Interviewer: The target is a DUF5071 domain-containing protein: MRNKSIILPKDKFDLEICKNLQNLSDELFLEVTSELLTWLQDGNWPIFPEIIKLFIAKQDIAMDEISKVFNTNNVIWQYWILSELYPRLTAKNKMLINKQLEKFFNKLSLKEEKDEDDMNVIELLPFILNKKI

The starting nanobody, numbered sequentially, is: QVQLVESGGGLAKPGGSLRLSCVATGTTFKGRDLGWYRQAPGKDRELVAEILSGGRTTYADSVKGRFTISRDDAKNAVYLQMSDLKSEDTAVYYCNIEKRPSRTVRGPTTNYWGQGTRVTVSS

Folding the sequences together gives this model.
């Protein structure tokens, strides 16, 4: 029987709930990984820093869900993952996602109509992939 | 300059429905959090519903199950579908956008408001 005691943030201001989530077991975190990851869609949400901290700590079991972000059309979400989470991944976890990011970069670079958000990601990715730091 | 124009208000009977619309010029809705607020005579403005840039919605307890917020970023519009209207829903309804200088920069947000659309639910 799965435990339904996991209390998730209801809105972008639920900071205390997010602080308590730092105590999740790996098993419980896996049940809610994809929902929690959606709280990284905007770096200006008050709960974003706590959610980032959680994903840094749980990165070894989160890489499959993190990689799925780059299959979406949400470029701003992708930007915040690349700018705030990727630099804090271990070298092993970066290697798990780098080939997908290269494919993602190539696809985005060939897009005929690019907006400001597309360009922010396009400008960021060479530094991330070339430097590996 | 940012301008928000609400429409769709009017007179409704209890149990009836209305659909509010808000269209923006001078900014885009994509990537931004949007909301509907209301202010009844003699009361403070209160949140009715919010829809975040990723589509997640939040509702005031008094309207849950009766109102639905939605967005159409291609049309630069946000909507409030109101069903099962009650007399306590009588208010001026305001569209809101939270805007910051860039969607990829951390910093303070600025709230922009429309002039409002009146909803009256007659007893």
């Amino acid at each position: 029987m799965r435990n339904k005691s996991i209390i998730l943030p209801k809105d972008k201001f639920d900071l205390e709930i997010c602080k308590n989530l730092q105590n999740l077991s790996d098993e419980l975190f896996l049940e809610v990984t994809s929902e929690l990851l959606t709280w990284l869609q905007d770096g200006n949400w008050p709960i974003f820093p706590e959610i980032i901290k959680l994903f840094i700590a749980k990165q070894d079991i989160a890489m499959d869900e993190i990689s799925k972000v780059f299959n979406t059309n949400n470029v701003i979400w992708q930007y915040w993952i690349l700018s705030e989470l990727y630099p804090r991944l271990t070298a092993k976890n970066k290697m798990l996602i780098n080939k997908q990011l290269e494919k993602f970069f190539n696809k985005l670079s060939l897009k005929e109509e690019k907006d400001e958000d597309d360009m922010n990601v396009i400008e960021l990715l060479p530094f991330i992939l070339n430097k590996k730091i | 300059q940012v301008q928000l124009v609400e429409s769709g208000g009017g007179l409704a009977k209890p149990g009836g429905s209305l659909r509010l619309s808000c269209v923006a010029t001078g900014t885009t809705f994509k990537g931004r959090d949007l909301g509907w607020y209301r202010q009844a005579p003699g009361k403070d403005r209160e949140l009715v519903a919010e829809i975040l840039s990723g589509g997640r919605t939040t509702y005031a307890d008094s309207v849950k199950g009766r109102f639905t917020i939605s967005r159409d970023d291609a049309k630069n519009a946000v909507y409030l579908q109101m069903s099962d209207l009650k007399s306590e829903d009588t208010a001026v309804y305001y569209c809101n956008i939270e805007k910051r200088p860039s969607r990829t920069v951390r910093g303070p947000t600025t709230n922009y408001w429309g002039q409002g659309t009146r909803v009256t639910v007659s007893s």

Designer: All structures here are computed, so every binding effect is a prediction, not a measurement.

Interviewer: Does the nanobody's D33W variant lose affinity for the target?

Designer: Yes, predicted affinity falls sharply. Asp33 in CDR1 forms a salt bridge with target Lys12 and a hydrogen bond to target Trp45, despite the like charge of target Asp42 nearby. The variant has no reliable pose; tryptophan probably sacrifices the charge pairing and crowds the site.

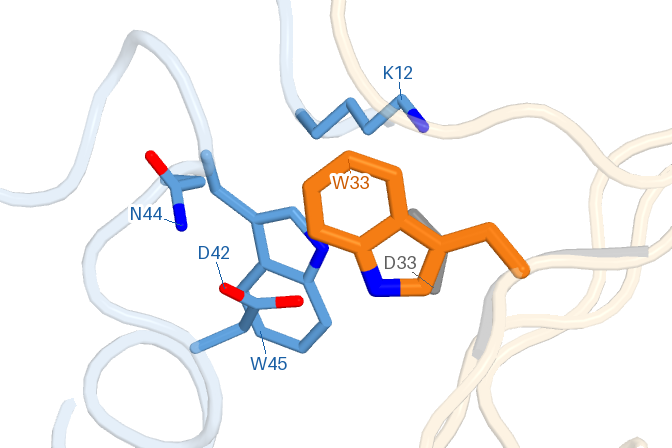
D33W laid onto the earlier pose, with the old side chain gray, the new one orange, and target Lys12, Asp42 and Trp45 blue. Dashes in these pictures mark polar contacts in a single prediction; some don't hold up in repeat predictions, and the text doesn't count them.

Interviewer: What happens to binding with G31R+T104D?

Designer: It likely goes down. Gly31 in CDR1 only grazes target Asp42, while Thr104 in CDR3 rests against target Tyr79 and Asn120, hydrogen-bonding to the latter. The variant cannot be placed confidently, and neither mutation can be blamed alone.

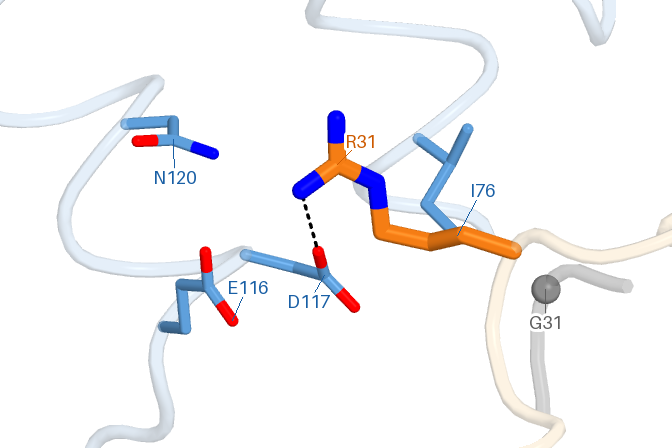
G31R with target Ile76, Glu116, Asp117 and Asn120.

Interviewer: Choose one label for E98D+V105I: beneficial, detrimental, or neutral.

Designer: Strongly detrimental, by prediction. In CDR3, Glu98 pairs with target Lys12, and Val105 makes a backbone hydrogen bond to target Asn44. A shorter aspartate might not reach the lysine, but with two mutations and no dependable pose, that is conjecture.

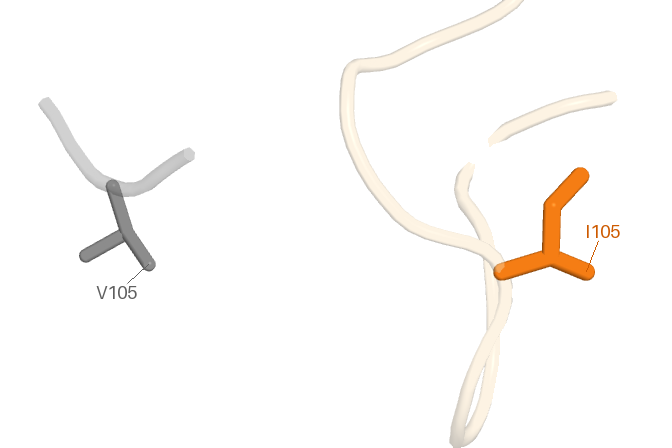
V105I laid onto the earlier pose, with no target residue close enough to draw.

Interviewer: Does G54Y improve complementarity at the interface?

Designer: No, modelled binding worsens. Gly54 in CDR2 just brushes target Gln41. The tyrosine's contacts are uncertain; the loop may need glycine's small size or backbone freedom.

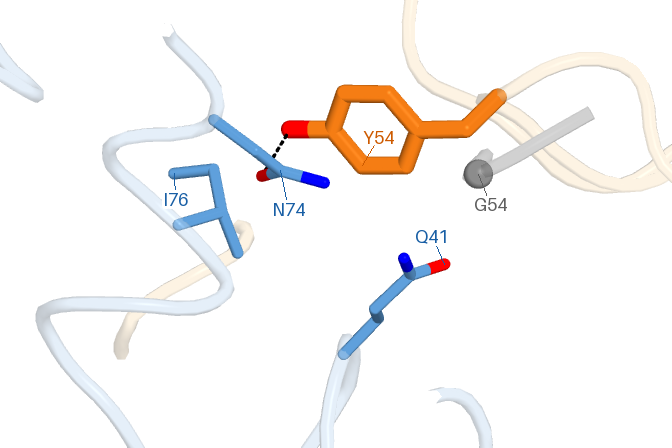
G54Y with target Gln41, Asn74 and Ile76.

Interviewer: Is R100K+T104F better, worse, or the same as the running best?

Designer: About the same in predicted binding, so the starting design stays. In CDR3, Lys100 keeps arginine's salt bridge to target Asp42 and its contact with target Asn44. Phe104 spreads onto target Ile76 and Asp117, trading the hydrogen bond to target Asn120 for a backbone one to target Tyr79. Binder Arg103 loses its contact with that isoleucine, so gains and losses may cancel.

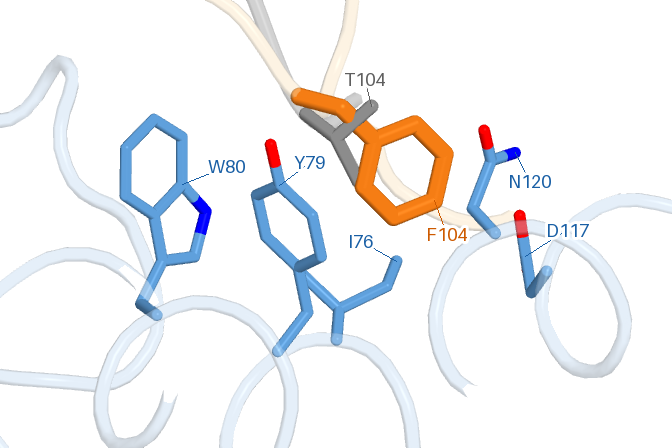
T104F with target Ile76, Tyr79, Asp117 and Asn120.

Interviewer: Does L52E+S53R lose affinity?

Designer: Yes, a large loss is predicted, with no trustworthy pose. In CDR2, Leu52 lies against target Lys12, Trp39 and Trp45, and Ser53 skims target Asp42 and Trp45. Burying new charges beside those rings could be costly.

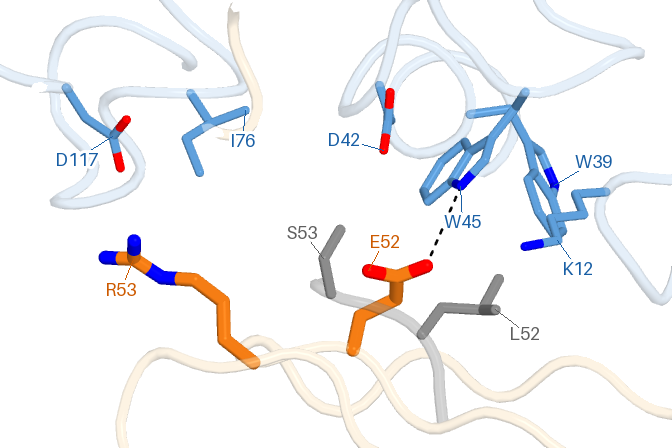
L52E+S53R with target Lys12, Trp39, Asp42 and Trp45.

Interviewer: What happens to binding with R103K?

Designer: It likely goes up, making this the running best. Lys103 in CDR3 keeps the salt bridge to target Asp117 but drops arginine's contacts with target Ile76 and Trp80. Binder Lys30 now also pairs with that aspartate, while binder Thr104 and Val105 lose hydrogen bonds. The added charge pairing may help, but the contacts do not clearly explain the gain.

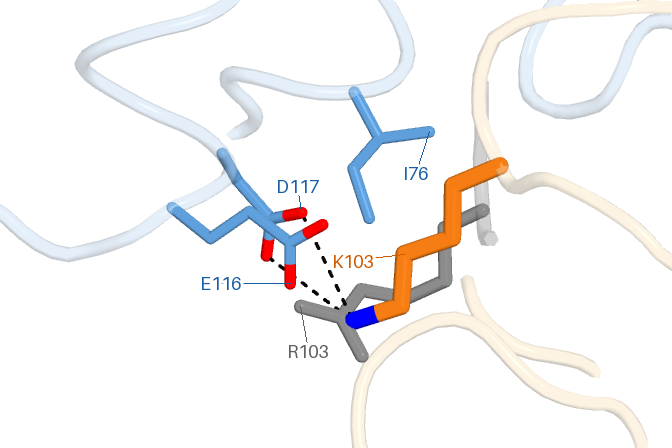
R103K with target Ile76, Glu116 and Asp117.

Interviewer: Is S53Y beneficial, detrimental, or neutral?

Designer: Detrimental, by a wide computed margin. Where serine made little contact, Tyr53 lies against target Gln41, Trp45 and Ile76 and hydrogen-bonds to the glutamine's backbone. Binder Thr104 and Val105 regain their hydrogen bonds, but binder Lys30 loses target Asp117 and some CDR3 packing disappears. The ring may shift the loops unfavorably despite its own new contacts.

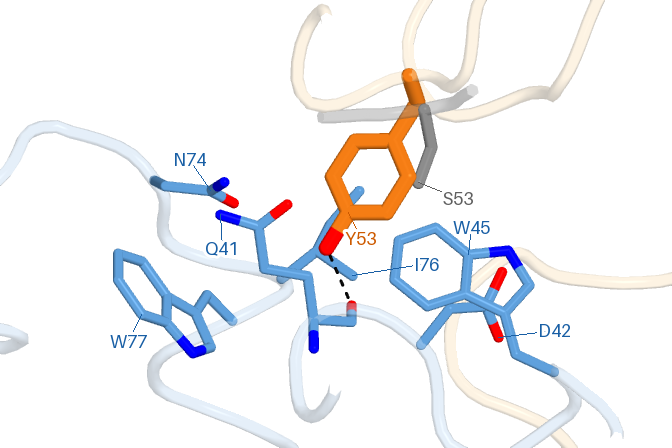
S53Y with target Gln41, Trp45 and Ile76.

Interviewer: Does G54E+R106N improve the fit?

Designer: No, predicted binding is far worse, and the pose is unresolved. Arg106 in CDR3 had rested on target Gly43 and Trp80, hydrogen-bonding to the glycine's backbone. Asparagine may lack that reach, though replacing binder Gly54 could also be responsible.

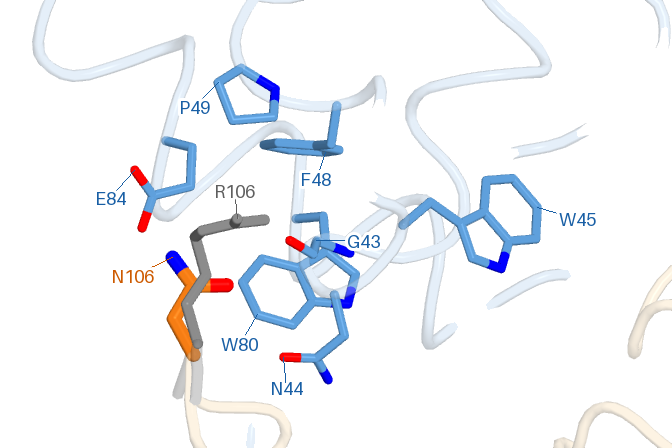
R106N with target Gly43, Trp80 and Glu84.

Interviewer: Is T104I better, worse, or the same as the running best?

Designer: Better, as modelled, and it is carried forward. Ile104 still lies against target Tyr79 and Asn120, without the backbone hydrogen bond that Thr104 made to the tyrosine. A larger nonpolar side chain plausibly suits that aromatic surface.

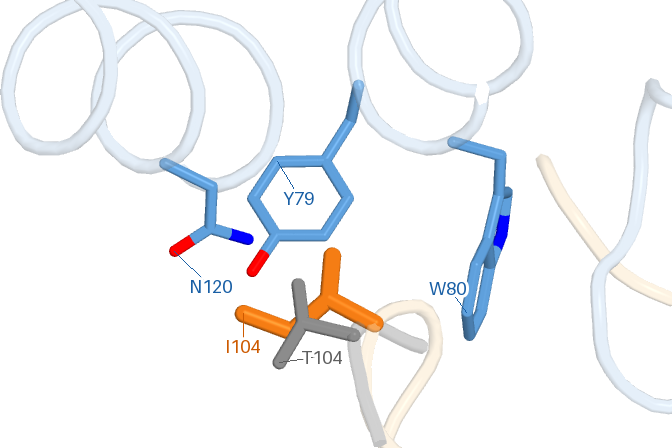
T104I with target Tyr79, Trp80 and Asn120.

Interviewer: Does T58V lose affinity?

Designer: No, predicted affinity is roughly preserved, and the running best stands. Thr58 in CDR2 hardly reaches target Lys10 and Asp11. The similarly sized valine settles against the aspartate, apparently adding little.

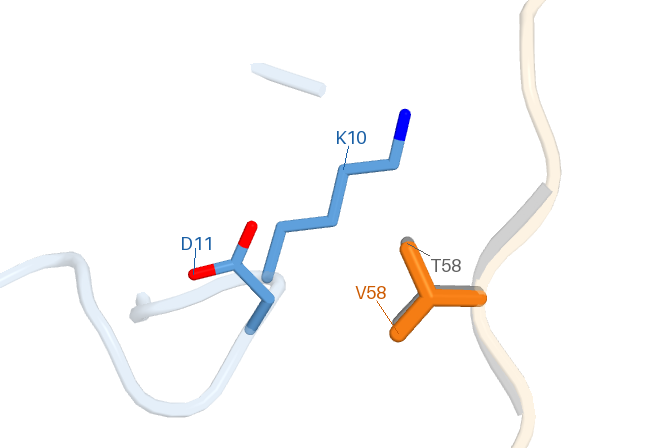
T58V with target Lys10 and Asp11.

Interviewer: What happens to binding with K103S+R106I?

Designer: It likely goes down. Ser103 exchanges the salt bridge to target Asp117 for a hydrogen bond and touches target Ile76. Ile106 stays against target Gly43 and Trp80 but loses arginine's hydrogen bond. Both mutations remove positive charge near acidic target residues, which may matter, but this step cannot separate them.

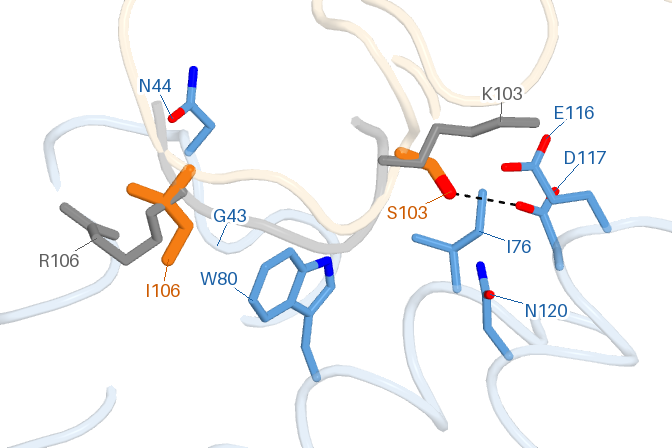
K103S+R106I with target Gly43, Ile76, Trp80 and Asp117.

Interviewer: Choose a label for L52Y+R56I: beneficial, detrimental, or neutral.

Designer: Beneficial in the prediction, and both join the running best. Tyr52 keeps leucine's contacts with target Trp39 and Trp45, reaches target Asp11 and Lys12, and hydrogen-bonds to the lysine's backbone. Ile56, also in CDR2, gives up arginine's salt bridge to target Glu35 and hydrogen bond to target Thr38, instead nestling against that threonine and both tryptophans. Binder Thr58 now meets target Asp11, while binder Glu50 loses its salt bridge to target Lys12. Better coverage of the rings probably outweighs the lost charge pairs.

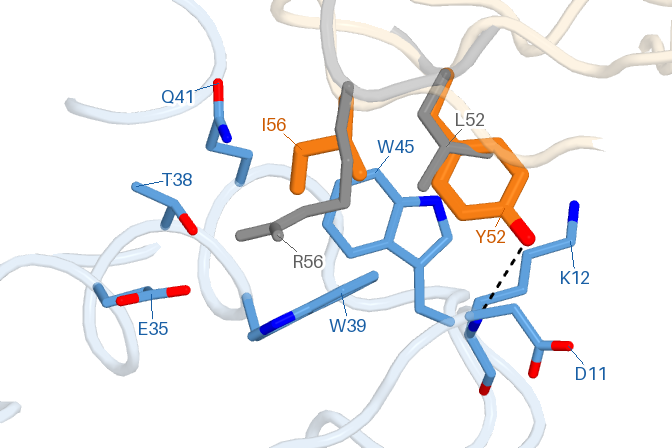
L52Y+R56I with target Lys12, Thr38, Trp39 and Trp45.

Interviewer: Does Y52L+I56P improve complementarity?

Designer: No, computed binding worsens greatly. Leu52 lacks tyrosine's hydrogen bond and its reach to target Asp11, and Pro56 holds no lasting contact. Binder Glu50 recovers its salt bridge, seemingly too little to offset the lost packing. Proline may also distort the loop.

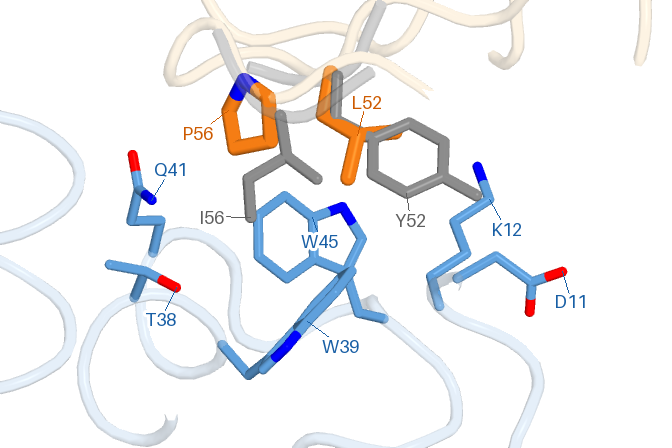
Y52L+I56P with target Asp11, Lys12, Trp39 and Trp45.

Interviewer: Is D33E better, worse, or the same as the running best?

Designer: Far worse, by prediction, with no convincing pose. Glutamate keeps the charge but is longer, suggesting that Asp33's bonds to target Lys12 and Trp45 depend on precise geometry.

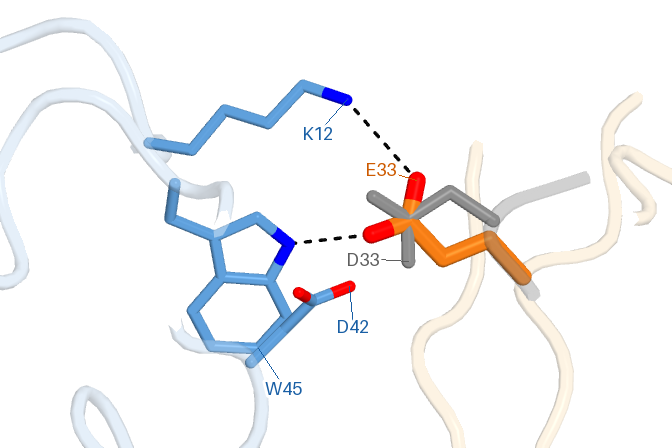
D33E with target Lys12, Asp42 and Trp45.

Interviewer: Does D33L+G54E lose affinity?

Designer: Yes, expected affinity drops steeply, and the new contacts are uncertain. Leucine avoids repelling target Asp42 but cannot make aspartate's polar bonds. Glutamate adds bulk and charge where glycine grazed target Gln41 and Asn74. Either could hurt.

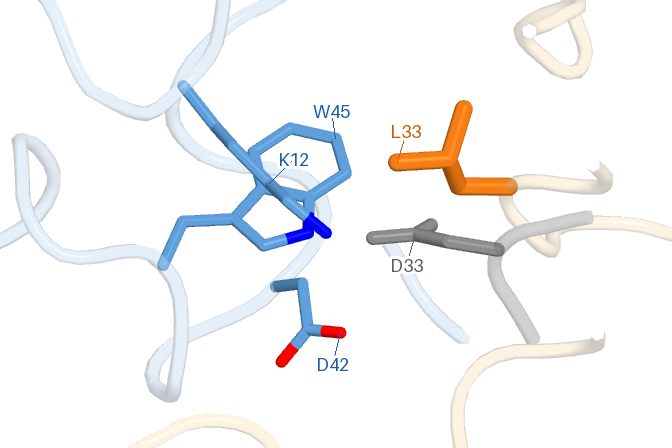
D33L with target Lys12, Asp42 and Trp45.

Interviewer: What happens to binding with T58V+K103S?

Designer: It likely goes up, and both are kept. Val58 rests on target Asp11 as threonine did. Ser103 again touches target Ile76 and replaces the salt bridge to target Asp117 with a hydrogen bond. Earlier, T58V was neutral and K103S fared worse alongside R106I. Retaining Arg106 or reshaping CDR2 may make the difference, but neither mutation earns sole credit.

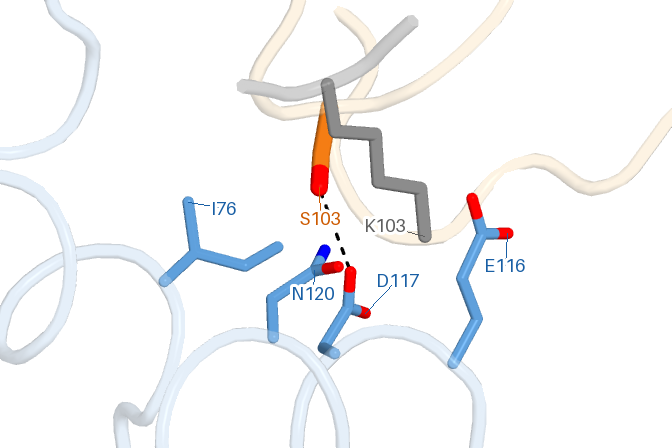
K103S with target Ile76, Glu116, Asp117 and Asn120.

Interviewer: Which design is best overall?

Designer: That one, predicted to bind far better than the start. It carries L52Y+R56I+T58V+R103S+T104I: QVQLVESGGGLAKPGGSLRLSCVATGTTFKGRDLGWYRQAPGKDRELVAEIYSGGITVYADSVKGRFTISRDDAKNAVYLQMSDLKSEDTAVYYCNIEKRPSSIVRGPTTNYWGQGTRVTVSS

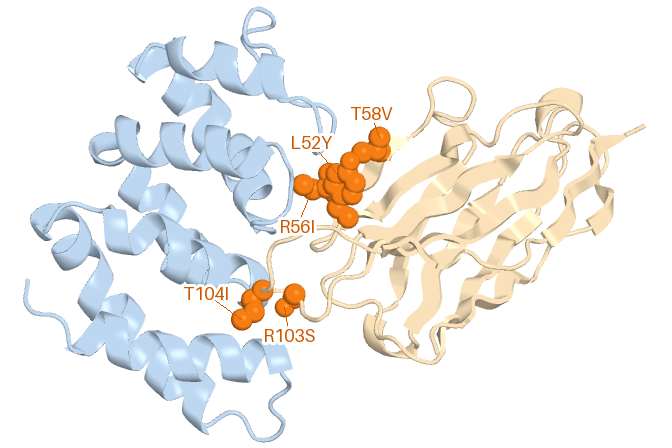
The final complex, with the target pale blue, the binder pale orange and the side chains changed from the start as orange spheres.

Interviewer: What does this target want from a binder?

Designer: The predictions favor well-placed charges surrounded by close packing. Binder Asp33 and Glu98 pair with target Lys12. Positive side chains meet the target's acids: binder Lys30 with Asp115 and Asp117, binder Arg100 with Asp42, and binder Arg106 with Glu84.

They also favor tyrosine at 52 together with isoleucine at 56 over target Trp39 and Trp45, and isoleucine at 104 against target Tyr79. In this setting, serine at 103 suffices to engage target Asp117, with valine at 58 on target Asp11.

They argue against replacing binder Asp33, even with glutamate, and against enlarging Ser53 or Gly54. Glutamate at 52, proline at 56, shortening Glu98 and replacing Arg106 also look unfavorable, though each appears only alongside another mutation.